# Fitting a Nanobody to a Truncated Hemoglobin

How does a binder cover a greasy patch that is bordered by negative charge? It must shield nonpolar side chains from water while leaving nearby carboxylates solvated or paired with polar partners. That is the problem posed by this site, built from helices and loops, on the group 1 truncated hemoglobin of Bailinhaonella thermotolerans.

The target sequence: MDLSVYERLGGSYTLARVIPHFYVRLLTDSALAGRLRGVDVGRLACRQLEFLGALMGGPPMGRDVDLAGAHRRLGITDGDFDRAVAHLAESLRAHGATAEEAEVVVECVGLFRDQIVSAPVDTA

The starting binder, a 122-residue nanobody: QVQLQESGGGLVQAGGSLRLSCAASGNLDNIVLMGWYRQAPGKERELVAGILGNGATVYADSVKGRFTISRDNAKNTVYLQMNSLKPEDTAVYYCAVHLIRSRGGLRLEDYWGQGTQVTVSS

Structure prediction before any mutation:
């Protein structure tokens, strides 16, 4: 029986340290910081911790994940998405993930690109 | 290897219901996401509904409140109950499973069904 990615990374203890670091990186990236204006970063970070745990086989969270609703007003482009997941990969590696582990997590997040990215022109 | 067998598509009048089934066989360890995508003519394939590895569900905005995904773990089968169907729901629906393999390198693997047509007439 293989360890889950969640277990390999050190579970909720590791993710609880990664996510704040990730958001500091986003907020200090001038290309991305404007997307987060007016956002309750603490609440978003809690939701992101739950989401990443769910992807990686962590504990049940007992409710639906509303990625599209959570990101609809942010105007996230494909370029913004790529930039953000690069920051996530860096935060994971800074907290003990191997390059291989960080890459798999980024690929898993990538399954939800279309839920997160807004249409590049006229959104309906 | 993983094999996916879809069933339950067809023609239905607007306002009607259909239930899709997807039976999975093979090595299903370490599922990240299992569920349903759809592709309408001239459009890109989109995630409709899925069950994450820890049991949480995700839905596209266009189907929330109308579609319900569920899983029978004993049979490795995922169901999509589609109620209040609209002509805009017309598409080929694909079952998919995304899972992590560790033998031979840590990687994400994707498996797809052949697709089942859902047609909603007005």

All structures and binding outcomes here are computed rather than measured. Numbering runs sequentially along each chain and follows no antibody scheme. Each variant is built on, and compared with, the best design so far, called the incumbent.

## 1. L108W

Problem: Binder L108, in CDR3, lies against target E107, C108 and L111. Does L108W weaken the predicted interaction?

Solution: Yes, severely, so leucine stays. The variant has no reliable bound pose. The rigid indole is probably too bulky for this spot on the helix.

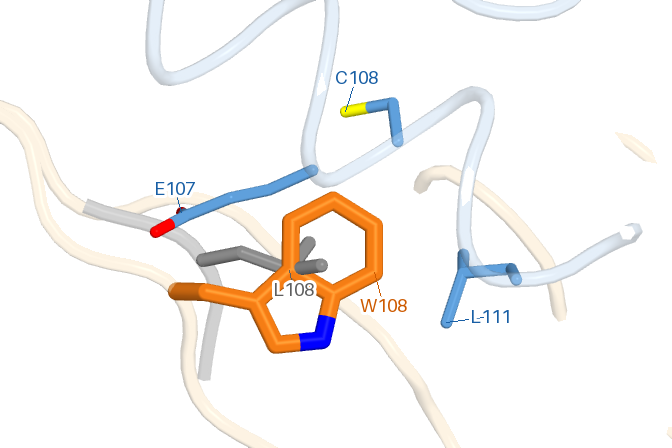
L108W laid onto the incumbent's pose, with the old side chain gray, the new one orange, and target E107, C108 and L111 blue. Only one of the repeated predictions is pictured each time, with dashes for its possible hydrogen bonds; only those that persist from model to model count as bonds in the text.

## 2. V32L

Problem: In CDR1, binder V32 touches target C108. How is binding affected by V32L?

Solution: Very negatively, in the prediction, and the mutation is dropped. No convincing complex emerges. Leucine is also nonpolar but reaches farther, which suggests that room is limited.

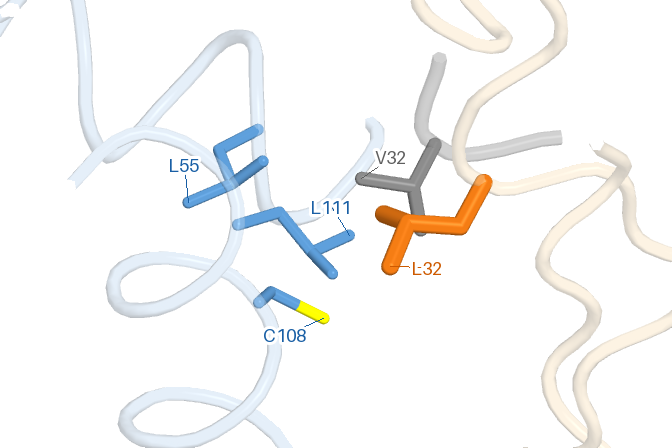
V32L beside target L55, C108 and L111.

## 3. S102I

Problem: Binder S102, in CDR3, hydrogen-bonds to target D2. Is binding up, down or flat after S102I?

Solution: Predicted binding is far down, so serine remains. The variant cannot be placed with confidence. Isoleucine has no hydroxyl, and likely leaves a carboxylate facing hydrocarbon.

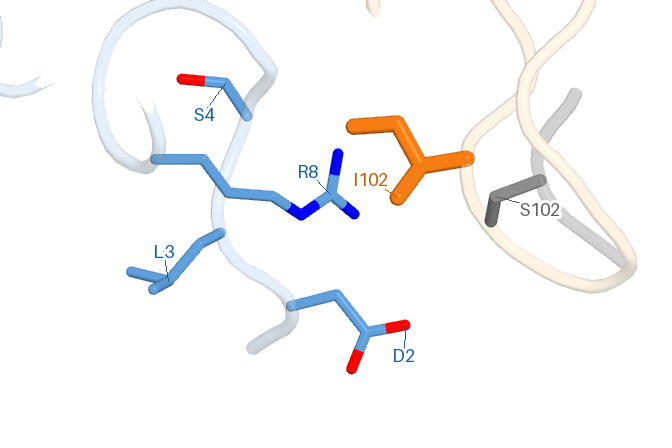
S102I with target D2, L3, S4 and R8.

## 4. I100V

Problem: Binder I100, in CDR3, rests on target V5, V104 and C108. Would I100V hurt how the nanobody sticks?

Solution: No, it is predicted to help, and this variant becomes the incumbent. Valine keeps target V5 and V104 but releases C108. Elsewhere, binder V32 gains target L55, binder L52 gains target V65, and binder N54 forms a backbone hydrogen bond with target A54. Trimming a carbon may let the whole interface settle.

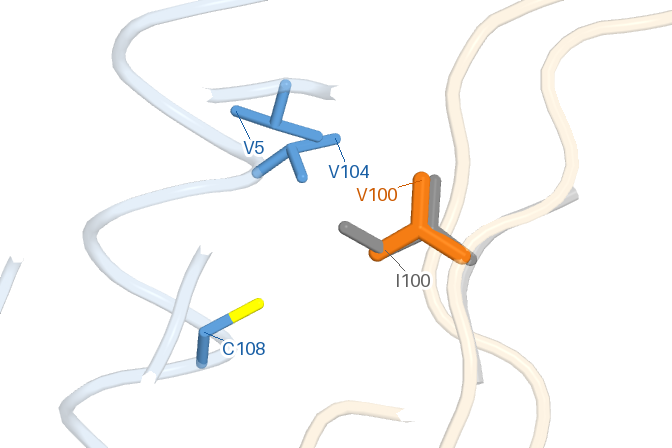
I100V among target V5, V104 and C108.

## 5. G105M

Problem: Binder G105, in CDR3, only grazes target E100. True or false: G105M would cost some binding.

Solution: True; the predicted loss is large, and glycine stays. No dependable pose is found. The loop may need glycine's backbone freedom, or simply lack space for a side chain.

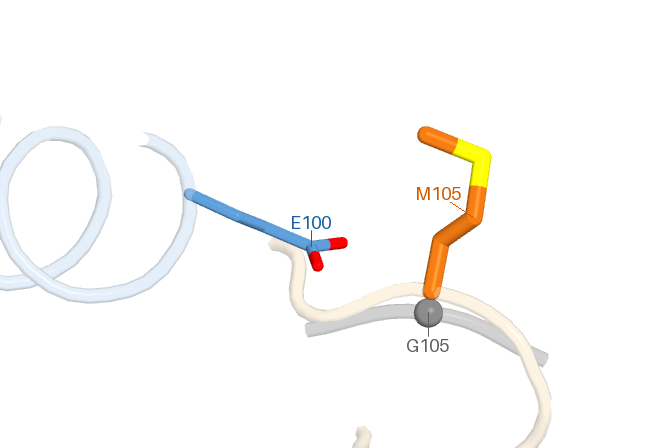
G105M near target E100.

## 6. T57D

Problem: Binder T57, in CDR2, hydrogen-bonds to target D64 and pairs backbone to backbone with target V65. What is the call on T57D: keep, cut or indifferent?

Solution: Cut; modelled binding worsens greatly, with no trustworthy pose. Aspartate would put a negative charge beside target D64, plausibly trading a hydrogen bond for repulsion.

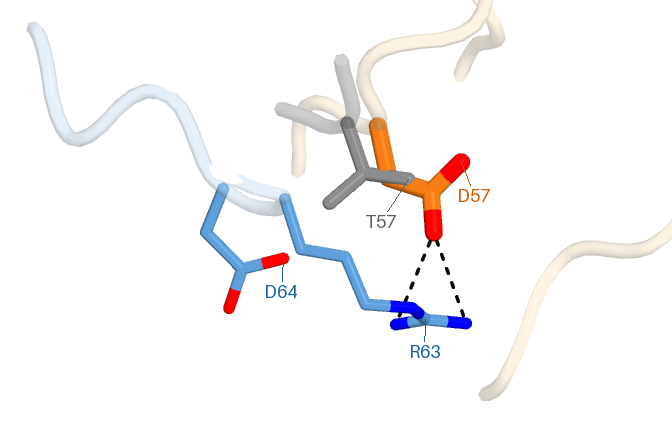
T57D alongside target R63 and D64.

## 7. G55Y

Problem: Binder G55, in CDR2, makes no lasting contact with the target. Does G55Y weaken the interaction?

Solution: Yes, it is predicted to weaken it sharply, and the incumbent stands. The variant's placement is uncertain, so contacts cannot explain the loss. Perhaps tyrosine distorts the turn between binder N54 and T57.

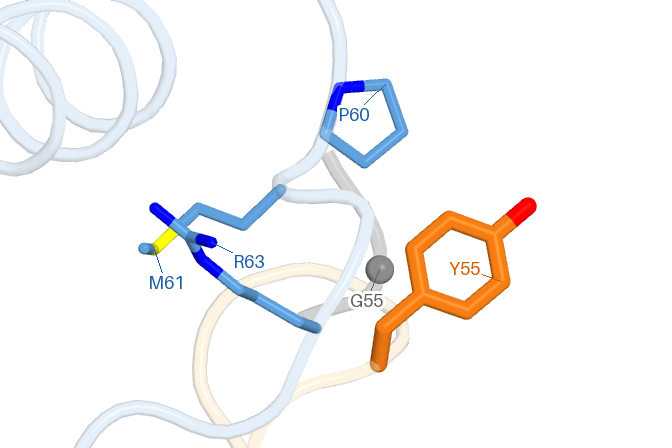
G55Y with target P60, M61 and R63.

## 8. L108H

Problem: Return to binder L108, the CDR3 residue seated on target E107, C108 and L111. How does L108H affect binding?

Solution: Negatively, by the computation, so leucine is retained. Histidine merely brushes target V104 and E107, and a new contact between binder A56 and target M61 does not compensate. A flat, polar ring seems a poor substitute for leucine's branched hydrocarbon.

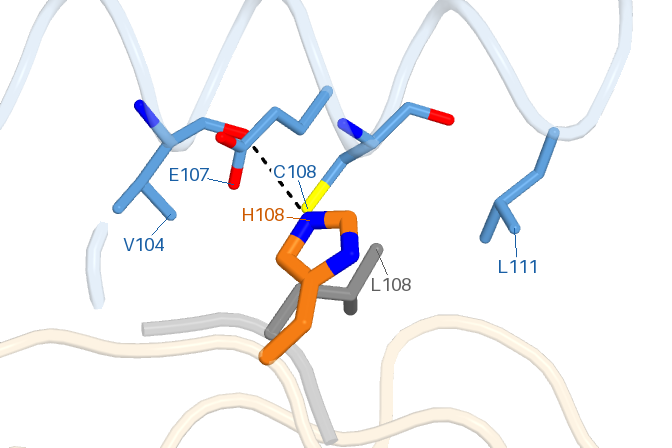
L108H beside target V104, E107, C108 and L111.

## 9. L108Y

Problem: The same binder leucine still covers target E107, C108 and L111. Up, down or flat: where does binding go after L108Y?

Solution: Steeply down, as modelled, and the variant is discarded. It finds no reliable pose. With tryptophan, histidine and tyrosine all losing, the likely preference is for leucine's aliphatic shape over a rigid ring.

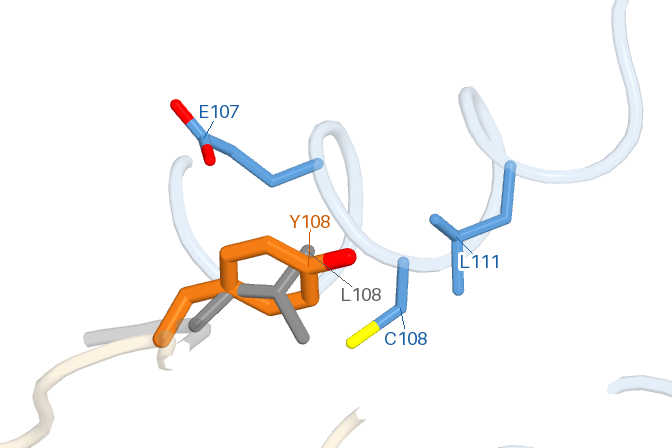
L108Y against target E107, C108 and L111.

## 10. V32L with I100V in place

Problem: In the incumbent's CDR1, V32 now touches target L55 as well as C108. Would V32L hurt binding in this setting?

Solution: Yes, it is predicted to hurt badly, and valine stays. Again the complex is poorly defined. Shortening binder residue 100 apparently frees no room that leucine can use.

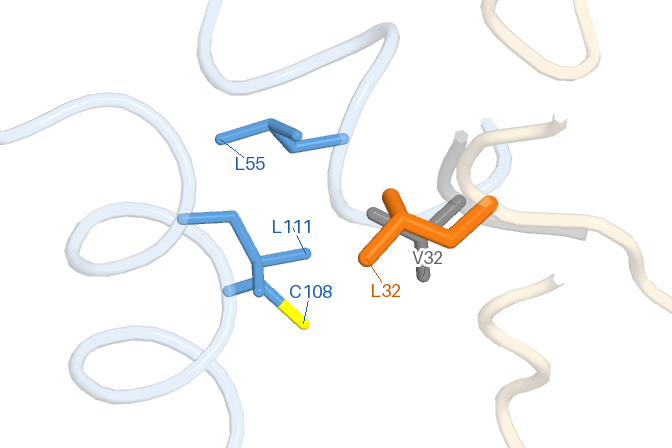
V32L with target L55, C108 and L111.

## 11. R103K

Problem: Binder R103, in CDR3, has only a glancing contact with target D2. True or false: R103K would cost the binder some of its hold.

Solution: False; predicted binding is about the same, and the incumbent keeps its arginine. Lysine preserves the charge but makes no persistent contact, which suggests that arginine's light touch contributes little.

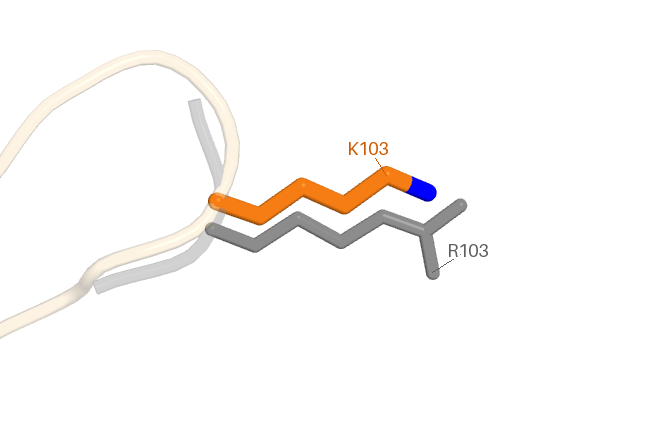
R103K, with no target residue close enough to be drawn.

## 12. D29F

Problem: Binder D29, in CDR1, has no regular partner on the target. Make a call on D29F: keep, cut or indifferent?

Solution: Keep; computed binding improves, and D29F joins I100V in the incumbent. The phenyl ring lies against target D2 and L3. The gain could come from this added packing, from removing a negative charge near target D2, or from both.

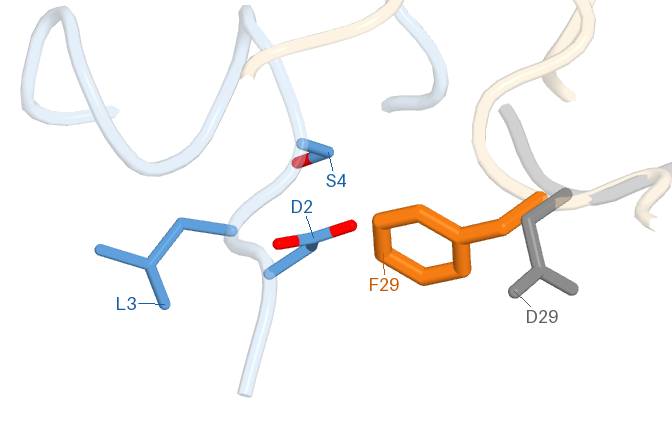
D29F near target D2, L3 and S4.

## 13. S102T

Problem: In CDR3, binder S102 still hydrogen-bonds to target D2. Does S102T weaken the interaction?

Solution: No, the modelled interaction is essentially unaffected, and serine stays. Threonine maintains the bond to target D2. Both threonine and isoleucine branch at the beta carbon, so their different fates point to the hydroxyl, although size may also matter.

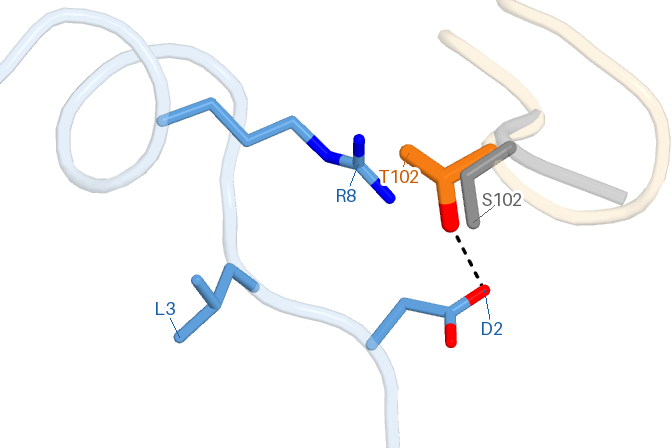
S102T with target D2, L3 and R8.

## 14. D110S

Problem: Binder D110, in CDR3, does not consistently touch the target. How is binding affected by D110S?

Solution: Positively, in the prediction, and the mutation is carried forward. Serine makes no stable contact either, so contacts do not explain the gain. One possibility is reduced long-range repulsion from the acidic target.

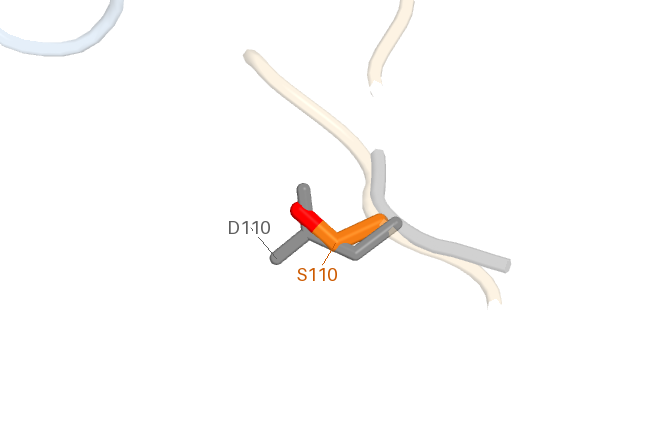
D110S, with no target residue near enough to appear.

## 15. V32Y

Problem: Binder V32, in CDR1, sits against target L55 and C108. After V32Y, is binding up, down or flat?

Solution: Predicted binding is far down, and the incumbent holds. Tyrosine contacts target V5, L55 and M56 and hydrogen-bonds to the V5 backbone, but neither it nor binder L108 now packs against target C108. Like leucine here, it may be too long, making its own contacts at the expense of the surrounding fit.

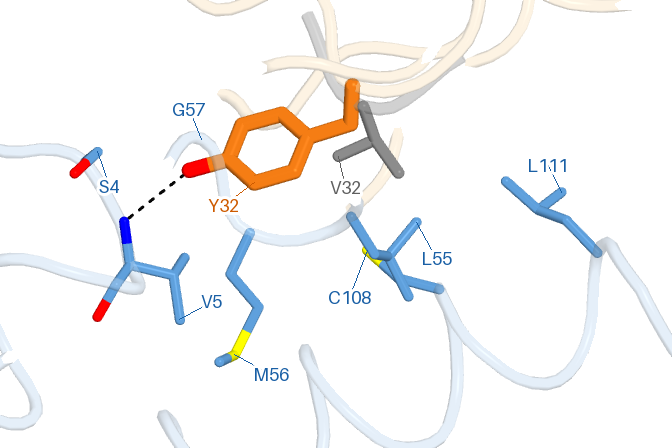
V32Y amid target residues including V5, L55, M56 and C108.

## The resulting design

The best design carries D29F/I100V/D110S. It is predicted to bind far better than the starting nanobody, though confidence in its modelled interface is only moderate.

Its sequence: QVQLQESGGGLVQAGGSLRLSCAASGNLFNIVLMGWYRQAPGKERELVAGILGNGATVYADSVKGRFTISRDNAKNTVYLQMNSLKPEDTAVYYCAVHLVRSRGGLRLESYWGQGTQVTVSS

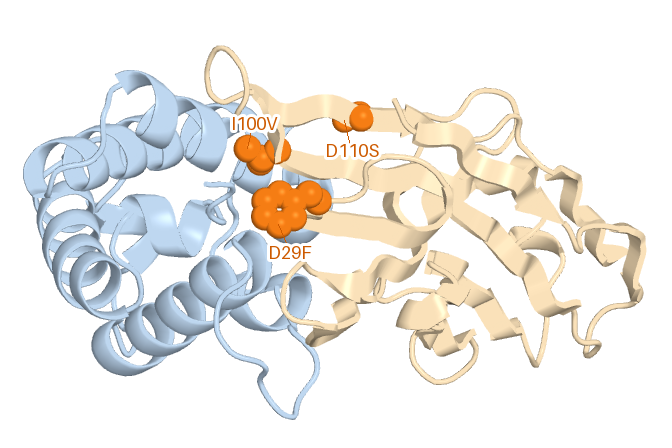
The whole final complex, with the target pale blue, the binder pale orange, and the D29F/I100V/D110S side chains as orange spheres.

## What does this target want from a binder?

The predictions favor a closely fitted, mostly aliphatic core. Binder V32 meets target L55 and C108, binder V100 meets target V5 and V104, and binder L108 covers target E107, C108 and L111. Valine does best among the residues tried at 32 and 100, as does leucine at 108. Binder L33, L47, L52, H98 and L106 extend the packing, though no variant tests them.

Around that core, the models favor a small hydroxyl side chain at binder 102 and phenylalanine at binder 29, both facing target D2. Binder G53, N54 and T57 hydrogen-bond along the target stretch from A54 to V65. The untested framework residues D61 and K64 form salt bridges with target R72 and D66, respectively.

The predictions argue against longer side chains at binder 32, rings at 108, isoleucine at 102, and bulky replacements for the glycines at 55 and 105. Aspartate also fares worse than the alternative at binder 29, 57 and 110, which suggests keeping unpaired negative charge away from this acidic site.